Side-chain changes at the interface of an antibody Fv and a YozE SAM-like protein

The target, a YozE SAM-like domain-containing protein from Bacillaceae, had the sequence: MTFKQWILQYINEDSPIGDLARDNKVDPKFPDSNSYEELYSYLFSQNASHLCLQSFEKAWQLYKSTATNA

The starting antibody Fv was: VH: EVQLLESGGGVVQPGGSLRLSCAASGFTLKIYIMNWVRQAPGRGLEWVSAIFSNLDNTYYADSVKGRFTISRDNSKNTLYLQMNSLRAEDTAVYYCAKADLVKNGDFPHFVTPYWGQGTLVTVSS VL: DIVMTQSPLSLPVTPGEPASISCRSSQSLQHFEDNDALDWYLQKPGQSPQLLIYLGSNRFSGVPDRFSGSGSGTDFTLKISRVEAEDVGVYYCMQMMQPQATFGQGTRLEIK

Computed backbone of the complex, before any changes:
């Protein structure tokens, strides 16, 4: 399961990870990838705010721990 | 291992055009930030252009905007720099450089630790 | 564009003595928390550039501990505690905080 697919479970949360999930859902160009560097590079190339990049980092850590346990 | 090999340099008259190539091996060029950096004889390094993995977003130094175009062919794992309307001040060794992501703790940052050997472009009448 | 200004531009040094190179940016390079998006490169004669220091003060793999970086915000310093003959070359600070990267003018370190 890619990060793009995984984060959609948070689509209804009133939280920074939920915001990222909603942004992900409406962005068809968001990489469907498990590569941290590809995902971070995409956000950087879109001039994502520091808050957005921090939210991504927290979501990635959760994804990594959850995908490992799944 | 990461390897970058520039080619396509040569001598060209002012107003002419030249296309540089950078053959990449040891990694898939498509998903990384790739850069062109140049160095005029006896002068310092000047960042020229970058291309990002997604949407092929491109960025240029002001000195080359409108004249140079960065691109890549992912099927050949090759980066290009199309240089048009060349001027004497474009005379330089042109390096291709691959960005890499480093971290301090959980805080990522892009650096360019991988460089090719460079290819010489001379713009001379 | 973020302008990077180095000083001195030429630095003759006696072997075994310290060297110090300054870099100033036109904008703050503060990255996340206490990290600054300022990197140092060395270009030895006839070679491609090599990364020395990233994020202001972190030595890249294989870089001797006589090299150190310090500073924050807009003012940064690269120090060499004891210059060796192999340290000859041109030192560049660089920012890649934004997609449009920029280099300083370079500091040529030479043995006198």
């Amino acid at each position: 399961m890619t990060f793009k697919q995984w984060i959609l479970q948070y689509i209804n949360e009133d939280s920074p990870i939920g915001d990222l999930a909603r942004d992900n859902k409406v962005d068809p160009k968001f990489p469907d990838s498990n590569s941290y560097e590809e995902l971070y590079s995409y956000l950087f190339s879109q001039n994502a705010s520091h808050l957005c990049l921090q939210s991504f980092e927290k979501a990635w850590q959760l994804y990594k721990s959850t995908a490992t346990n799944a | 291992e990461v390897q970058l090999l520039e080619s396509g340099g040569g001598v060209v008259q002012p107003g002419g055009s030249l296309r540089l190539s950078c053959a990449a091996s040891g990694f898939t060029l498509k998903i990384y930030i790739m850069n062109w950096v140049r160095q005029a004889p006896g002068r310092g390094l000047e960042w020229v252009s970058a291309i990002f993995s997604n949407l092929d977003n491109t960025y240029y130094a002001d000195s080359v905007k409108g004249r140079f175009t960065i691109s890549r062919d992912n099927s050949k794992n090759t980066l290009y720099l199309q240089m048009n309307s060349l001027r004497a001040e474009d005379t330089a060794v042109y390096y291709c450089a691959k960005a890499d992501l480093v971290k301090n703790g959980d805080f990522p940052h892009f650096v360019t630790p991988y460089w090719g050997q460079g290819t010489l472009v001379t713009v001379s009448s | 564009d973020i302008v990077m200004t180095q000083s001195p531009l030429s630095l003759p040094v006696t072997p075994g003595e310290p060297a110090s190179i300054s870099c100033r940016s036109s904008q703050s390079l503060q990255h996340f928390e206490d990290n600054d998006a300022l990197d140092w490169y060395l270009q030895k004669p006839g070679q491609s550039p090599q990364l020395l220091i990233y994020l202001g003060s972190n030595r890249f793999s294989g870089v001797p501990d006589r090299f150190s970086g310090s500073g924050s915000g807009t003012d940064f310093t690269l120090k060499i505690s004891r210059v060796e003959a192999e340290d000859v070359g041109v030192y560049y600070c660089m920012q890649m905080m934004q997609p449009q990267a920029t280099f300083g003018q370079g500091t040529r370190l030479e043995i006198k």

Antibody residues carry the prefix H: or L: for the heavy or light chain and are numbered sequentially along each, while target residues have no prefix. All structures and outcomes came from computing and comparing predicted interfaces, not from measurement.

The site was largely helical, with Y36, E37, Y40, S41, F44 and S45 on one side of the N47–S49 loop and H50, L53, Q54 and E57 on the other. In the starting model, CDR-H3 laid H:L101, H:P108 and H:F110 around Y40, and H:K103 formed a salt bridge with E57. The acids H:D100 and H:D106 lay near the like charges of E37 and E57, respectively. CDR-H2 met F44 and S45, CDR-L3 also reached F44, and CDR-L1 covered H50, L53 and Q54. Each round altered the working design, meaning the best design up to that point.

1. H:L101K in CDR-H3 and L:F32H in CDR-L1 together gave weaker predicted binding than the start. The leucine had rested against Y36, E37 and Y40, and the phenylalanine against H50, L53 and Q54. The variant could not be placed reliably on the target. Making two hydrophobic contacts more polar was a plausible cause, although their shares could not be separated.

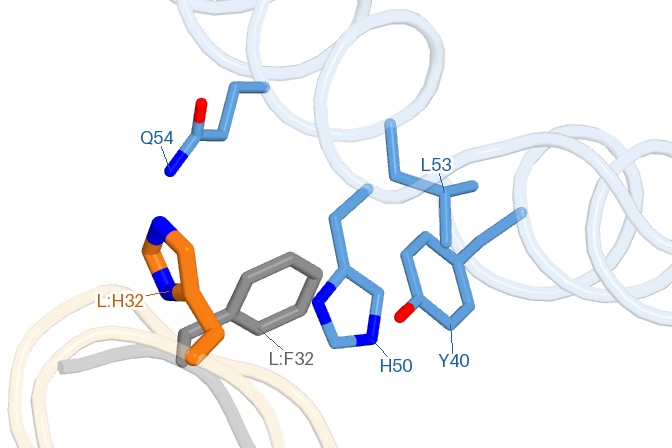
L:F32H is shown near Y40, H50, L53 and Q54 with the variant laid onto the earlier pose, the old side chain in gray, the new in orange and target residues in blue. Only one of the repeated predictions is pictured each time, with dashes for its possible hydrogen bonds; a bond that most other predictions lack is treated as absent in the text.

2. With H:P108M in CDR-H3, the design was predicted to bind more weakly. The proline had lain against Y40, whereas methionine yielded no dependable binding geometry. A long side chain may have lacked room where the loop approached the helix.

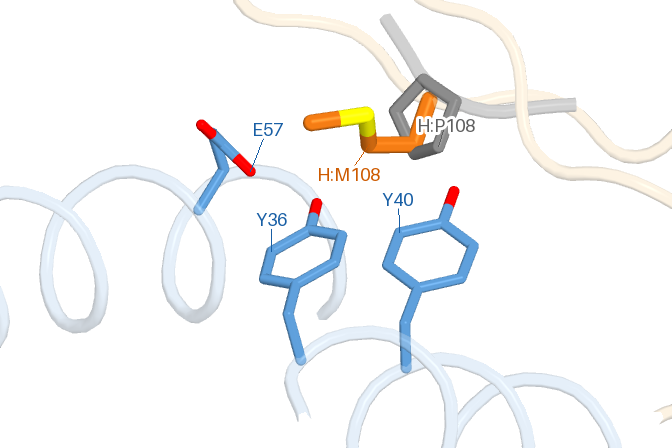
H:P108M is shown with Y36, Y40 and E57.

3. Combining H:I31L in CDR-H1 with H:L101A produced a poorer predicted binder, so the start remained the working design. H:I31 had only grazed E38, while H:L101 had spanned Y36, E37 and Y40. Loss of the leucine's nonpolar bulk seemed the likelier cause, but the changes were paired and the new pose was uncertain.

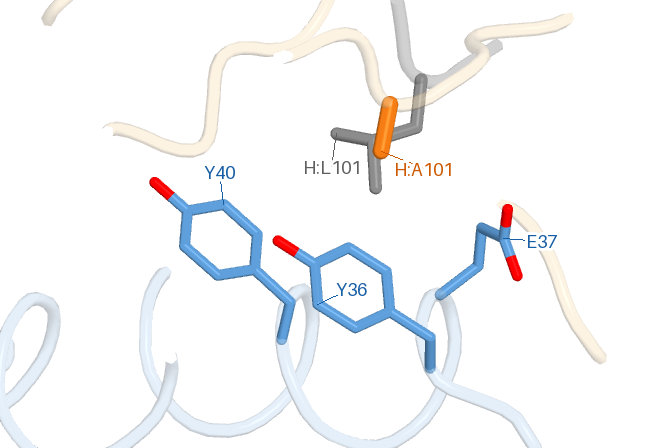
H:L101A is shown with Y36, E37 and Y40.

4. H:I33F in CDR-H1 and H:K103R in CDR-H3 made predicted binding stronger, and both were carried forward. Isoleucine had scarcely reached S41 and F44, whereas the larger ring settled against F44. The arginine paired with E37, replacing the lysine's salt bridge to E57 and its contact with Y36. The pose shifted, taking H:D100 away from E37 and letting H:N57 hydrogen-bond to the S45 backbone, though H:Y32 left E37 and H:L101 left Y36. Aromatic packing and better charge matching could both have contributed.

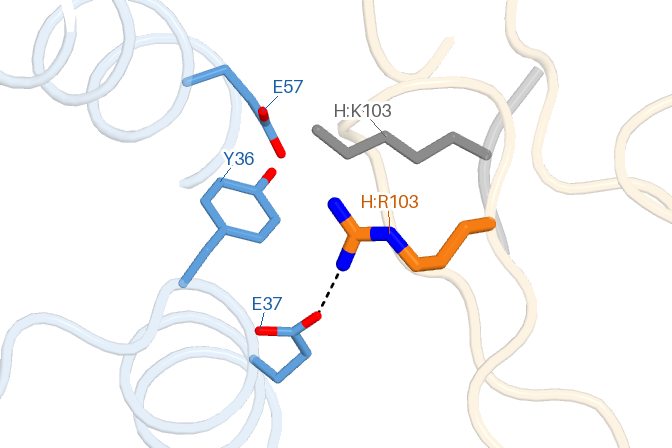
H:K103R is shown with Y36, E37 and E57.

5. After H:F52Y in CDR-H2 and H:F110Y in CDR-H3, predicted binding was essentially unchanged, and neither was kept. Position 52 still met S41 and S45, and position 110 still met Y40, S41 and F44. H:Y110 added a hydrogen bond to S41, but those from H:N57 to S45 and from the L:Q30 backbone to H50 disappeared. The added hydroxyls appeared to be tolerated without net benefit.

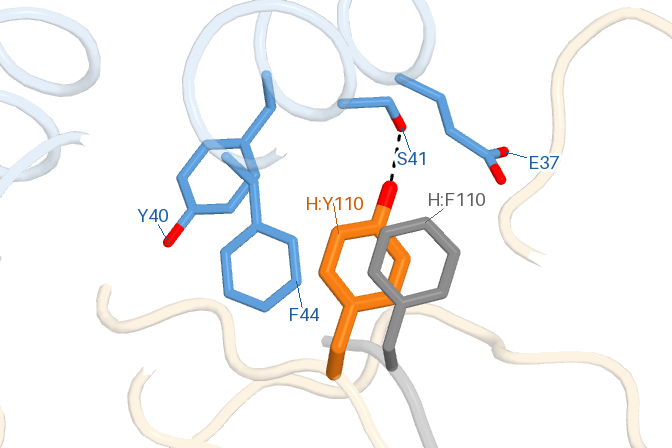
H:F110Y is shown with E37, Y40, S41 and F44.

6. The CDR-H2 change H:Y59T gave a comparable predicted binder and was not adopted. Tyrosine had leaned on S45 and hydrogen-bonded to its backbone, while the shorter threonine held no consistent contact. In a shifted pose, H:Y32 regained E37 and H:S53 met E38. These contacts may have compensated, and the tyrosine seemed dispensable.

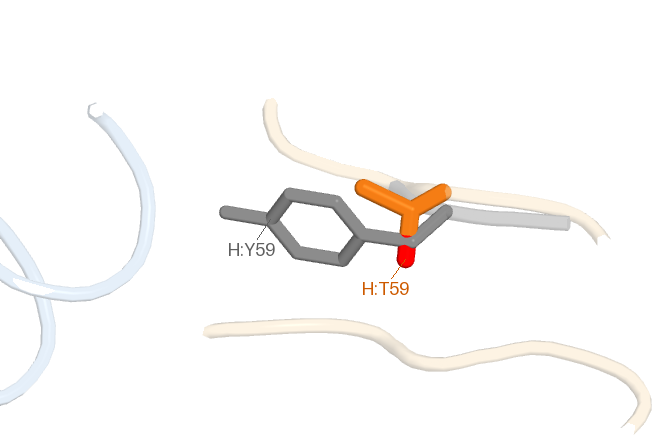
H:Y59T is shown with the old binder laid onto the new pose and no target residue near enough to draw.

7. H:F52T weakened predicted binding and was discarded. Phenylalanine had covered S41 and S45, but threonine reached only S45, and packing of H:Y59 against S45 and L:Q98 against N47 was also lost. This single change suggested that a large ring was useful for filling the space over the two small serines.

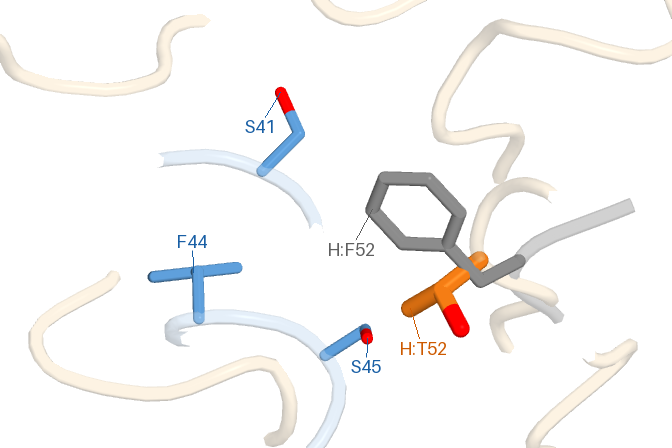
H:F52T is shown with S41, F44 and S45.

8. A variant carrying H:Y59L and H:L101G was predicted to bind far more weakly than the working design. The tyrosine had engaged S45 and the leucine E37 and Y40, and no trustworthy pose emerged without them. Since threonine had been tolerated at 59, suspicion fell on the glycine, which removed a packing side chain and could have loosened CDR-H3. A penalty from H:L59 was not excluded.

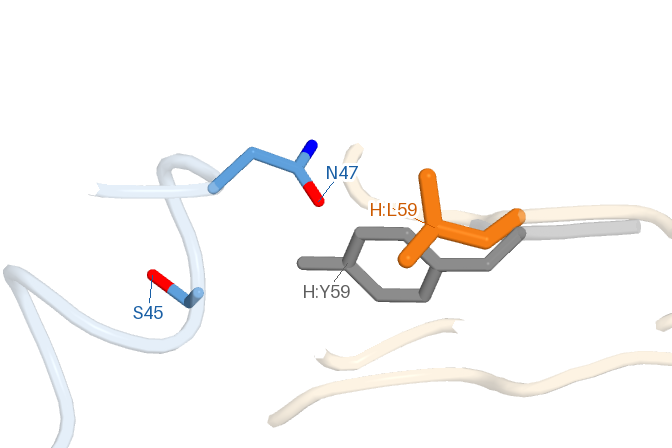
H:Y59L is shown near S45 and N47, with the variant laid onto the earlier pose.

9. In CDR-L3, L:M96R and L:Q98F yielded a much poorer predicted binder and were rejected. Methionine had lain against F44, and glutamine had hydrogen-bonded to the backbone of N47 and A48. The variant's placement was unresolved. Either a charge beside the nonpolar F44 or a ring unable to make the glutamine's bonds could have been responsible.

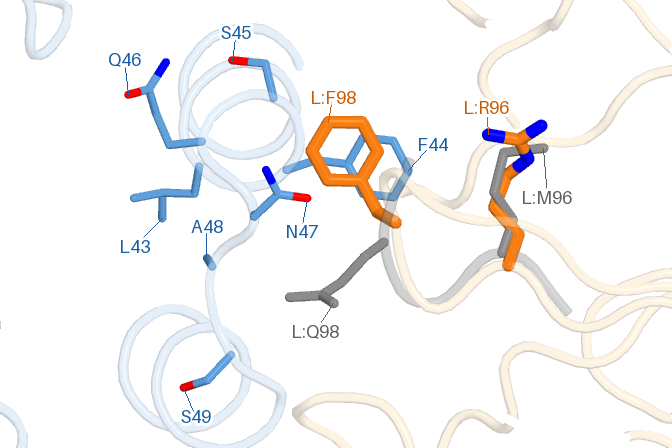
L:M96R and L:Q98F are shown beside target residues L43 to S49, with the variant laid onto the earlier pose.

10. H:F107Y in CDR-H3 and L:H31F in CDR-L1 left predicted binding about level, and the working design stood. H:F107 had touched E57, but tyrosine found no lasting partner. L:F31 stayed against Y40 and reached L53 while giving up the histidine's hydrogen bond to Y40. Added nonpolar contact may have roughly offset the lost interactions.

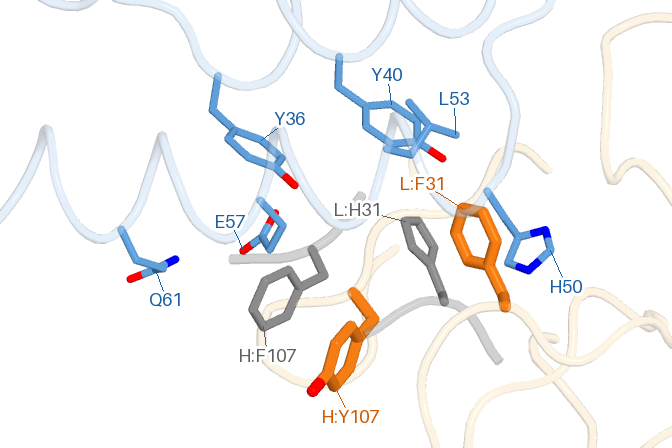
L:H31F and H:F107Y are shown with Y36, Y40, H50, L53, E57 and Q61.

11. When the reversion H:F33I was paired with H:F52S, predicted binding was weaker, so both phenylalanines stayed. Isoleucine still contacted F44, but serine lost S41 and only brushed S45, and a new hydrogen bond from H:N57 to Q46 evidently did not compensate. This agreed with round 7 on the value of a ring at 52, without isolating position 33.

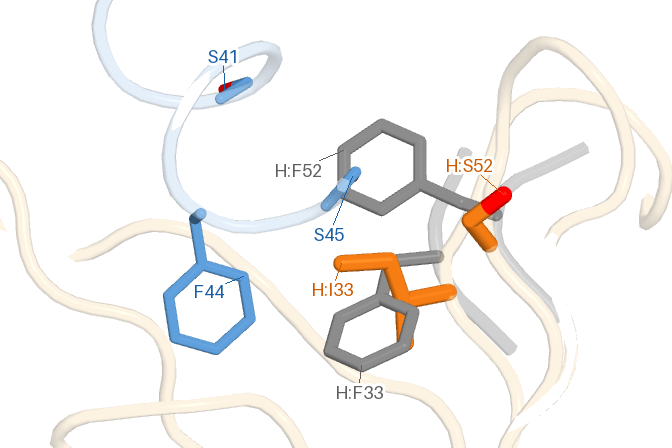
H:F52S and H:F33I are shown with S41, F44 and S45.

12. The H:F107V variant was predicted to bind more tightly and became the working design. Valine gave up the contact with E57 and made no persistent one of its own. Elsewhere, L:H31 gained H50 and L:F32 gained Y40 and L53, while L:Q98 lost its packing with N47. Tyrosine had also left E57 in round 10 without a net gain, so the benefit perhaps came from reduced bulk letting CDR-L1 settle closer.

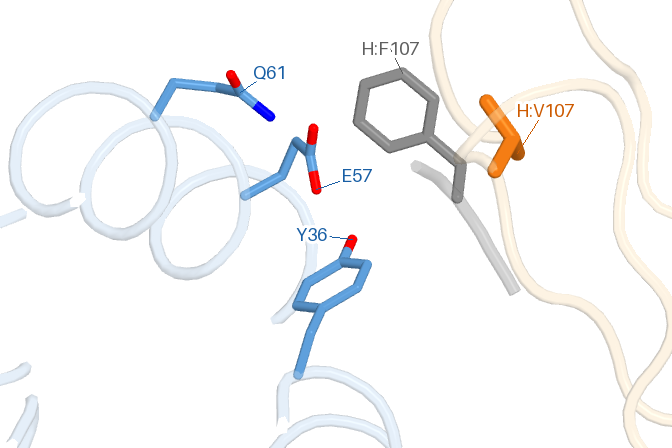
H:F107V is shown with Y36, E57 and Q61.

13. H:P108G with L:F32I gave a better predicted binder, and both changes were retained. Where proline had pressed against Y36 and Y40, the glycine backbone hydrogen-bonded to both. H:L101, H:R103 and the H:D106 backbone also gained contact with Y36. L:I32 kept L53, Q54 and E57 but relinquished Y40. Glycine's small size and free amide may have allowed a closer approach, consistent with the methionine result in round 2, though neither change was tested alone.

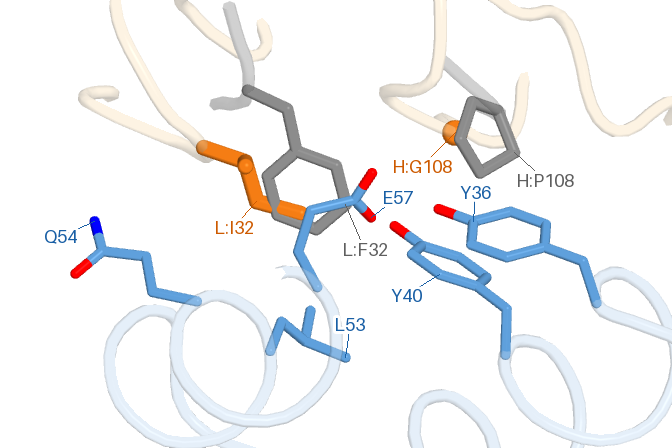
L:F32I and H:P108G are shown with Y36, Y40, L53, Q54 and E57.

14. Introducing H:H109T in CDR-H3 and L:Q30Y in CDR-L1 led to weaker predicted binding, and the pair was dropped. Position 109 remained at the fringe of Y40, while position 30 went from a marginal contact with H50 to a backbone hydrogen bond. E57 gained hydrogen bonds, but L:I32 exchanged L53 and Q54 for K58, and H:D106 lost its bond to Q61. The losses apparently outweighed the new polar contacts.

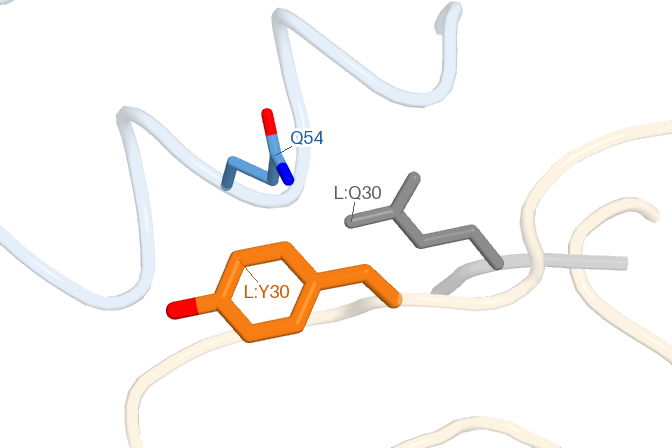
L:Q30Y is shown with Q54.

15. With H:Y59F and the CDR-L3 change L:P99H, predicted binding was far weaker, and neither was kept. Lacking the hydroxyl, H:F59 lost the bond to S45 and hardly reached it. Histidine replaced the proline's packing against F44 and N47 with a hydrogen bond to N47, while L:M96 left F44 and H:F52 left S41. Because losing the tyrosine had been tolerated in round 6, the uncovering of F44 was the more plausible, though unproven, explanation.

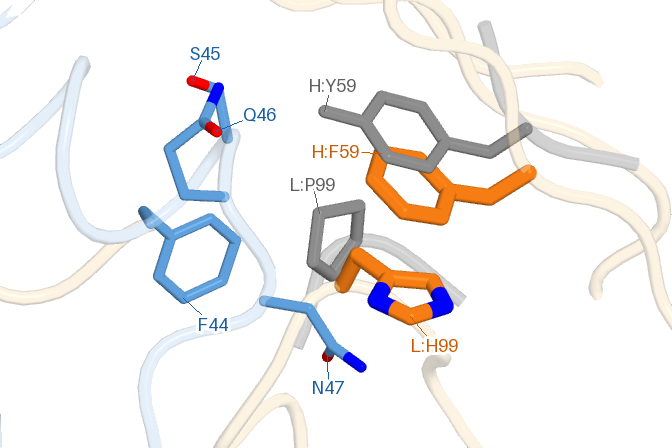
L:P99H and H:Y59F are shown with F44, S45, Q46 and N47.

The best design overall came from round 13 and was predicted to bind far more tightly than the start, with a confidently modelled interface. It carried H:I33F, H:K103R, H:F107V, H:P108G and L:F32I, and its sequence was: VH: EVQLLESGGGVVQPGGSLRLSCAASGFTLKIYFMNWVRQAPGRGLEWVSAIFSNLDNTYYADSVKGRFTISRDNSKNTLYLQMNSLRAEDTAVYYCAKADLVRNGDVGHFVTPYWGQGTLVTVSS VL: DIVMTQSPLSLPVTPGEPASISCRSSQSLQHIEDNDALDWYLQKPGQSPQLLIYLGSNRFSGVPDRFSGSGSGTDFTLKISRVEAEDVGVYYCMQMMQPQATFGQGTRLEIK

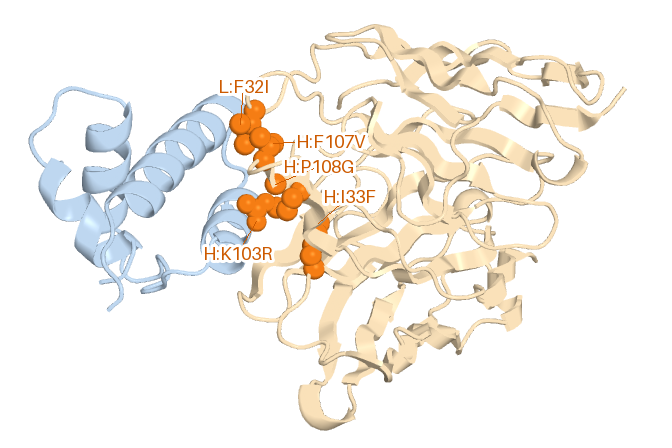
The whole final complex is shown with the target in pale blue, the binder in pale orange and the side chains that differ from the start as orange spheres.

Overall, the predictions favored nonpolar cover for the target's aromatic residues: H:F33, H:F110, L:M96 and L:P99 around F44, and H:L101 across Y36 and Y40. They also favored an aromatic ring at H:52 over S41 and S45, and a hydrophobic residue at L:32 beside L53. CDR-H3 fared best with arginine at H:103, a compact residue at H:107 and glycine at H:108, whose backbone bonded to both tyrosines. Polar contacts completed the modelled interface, with H:D106 engaging Q61 and K64, H:N57 and the replaceable H:Y59 bonding to the S45 backbone, and L:Q98 bonding to that of N47. The predictions disfavored small polar residues at H:52 and methionine at H:108. On the less certain evidence of paired changes, they also argued against shrinking or charging H:L101, placing charged or polar residues beside F44, and trading established packing for extra hydrogen bonds.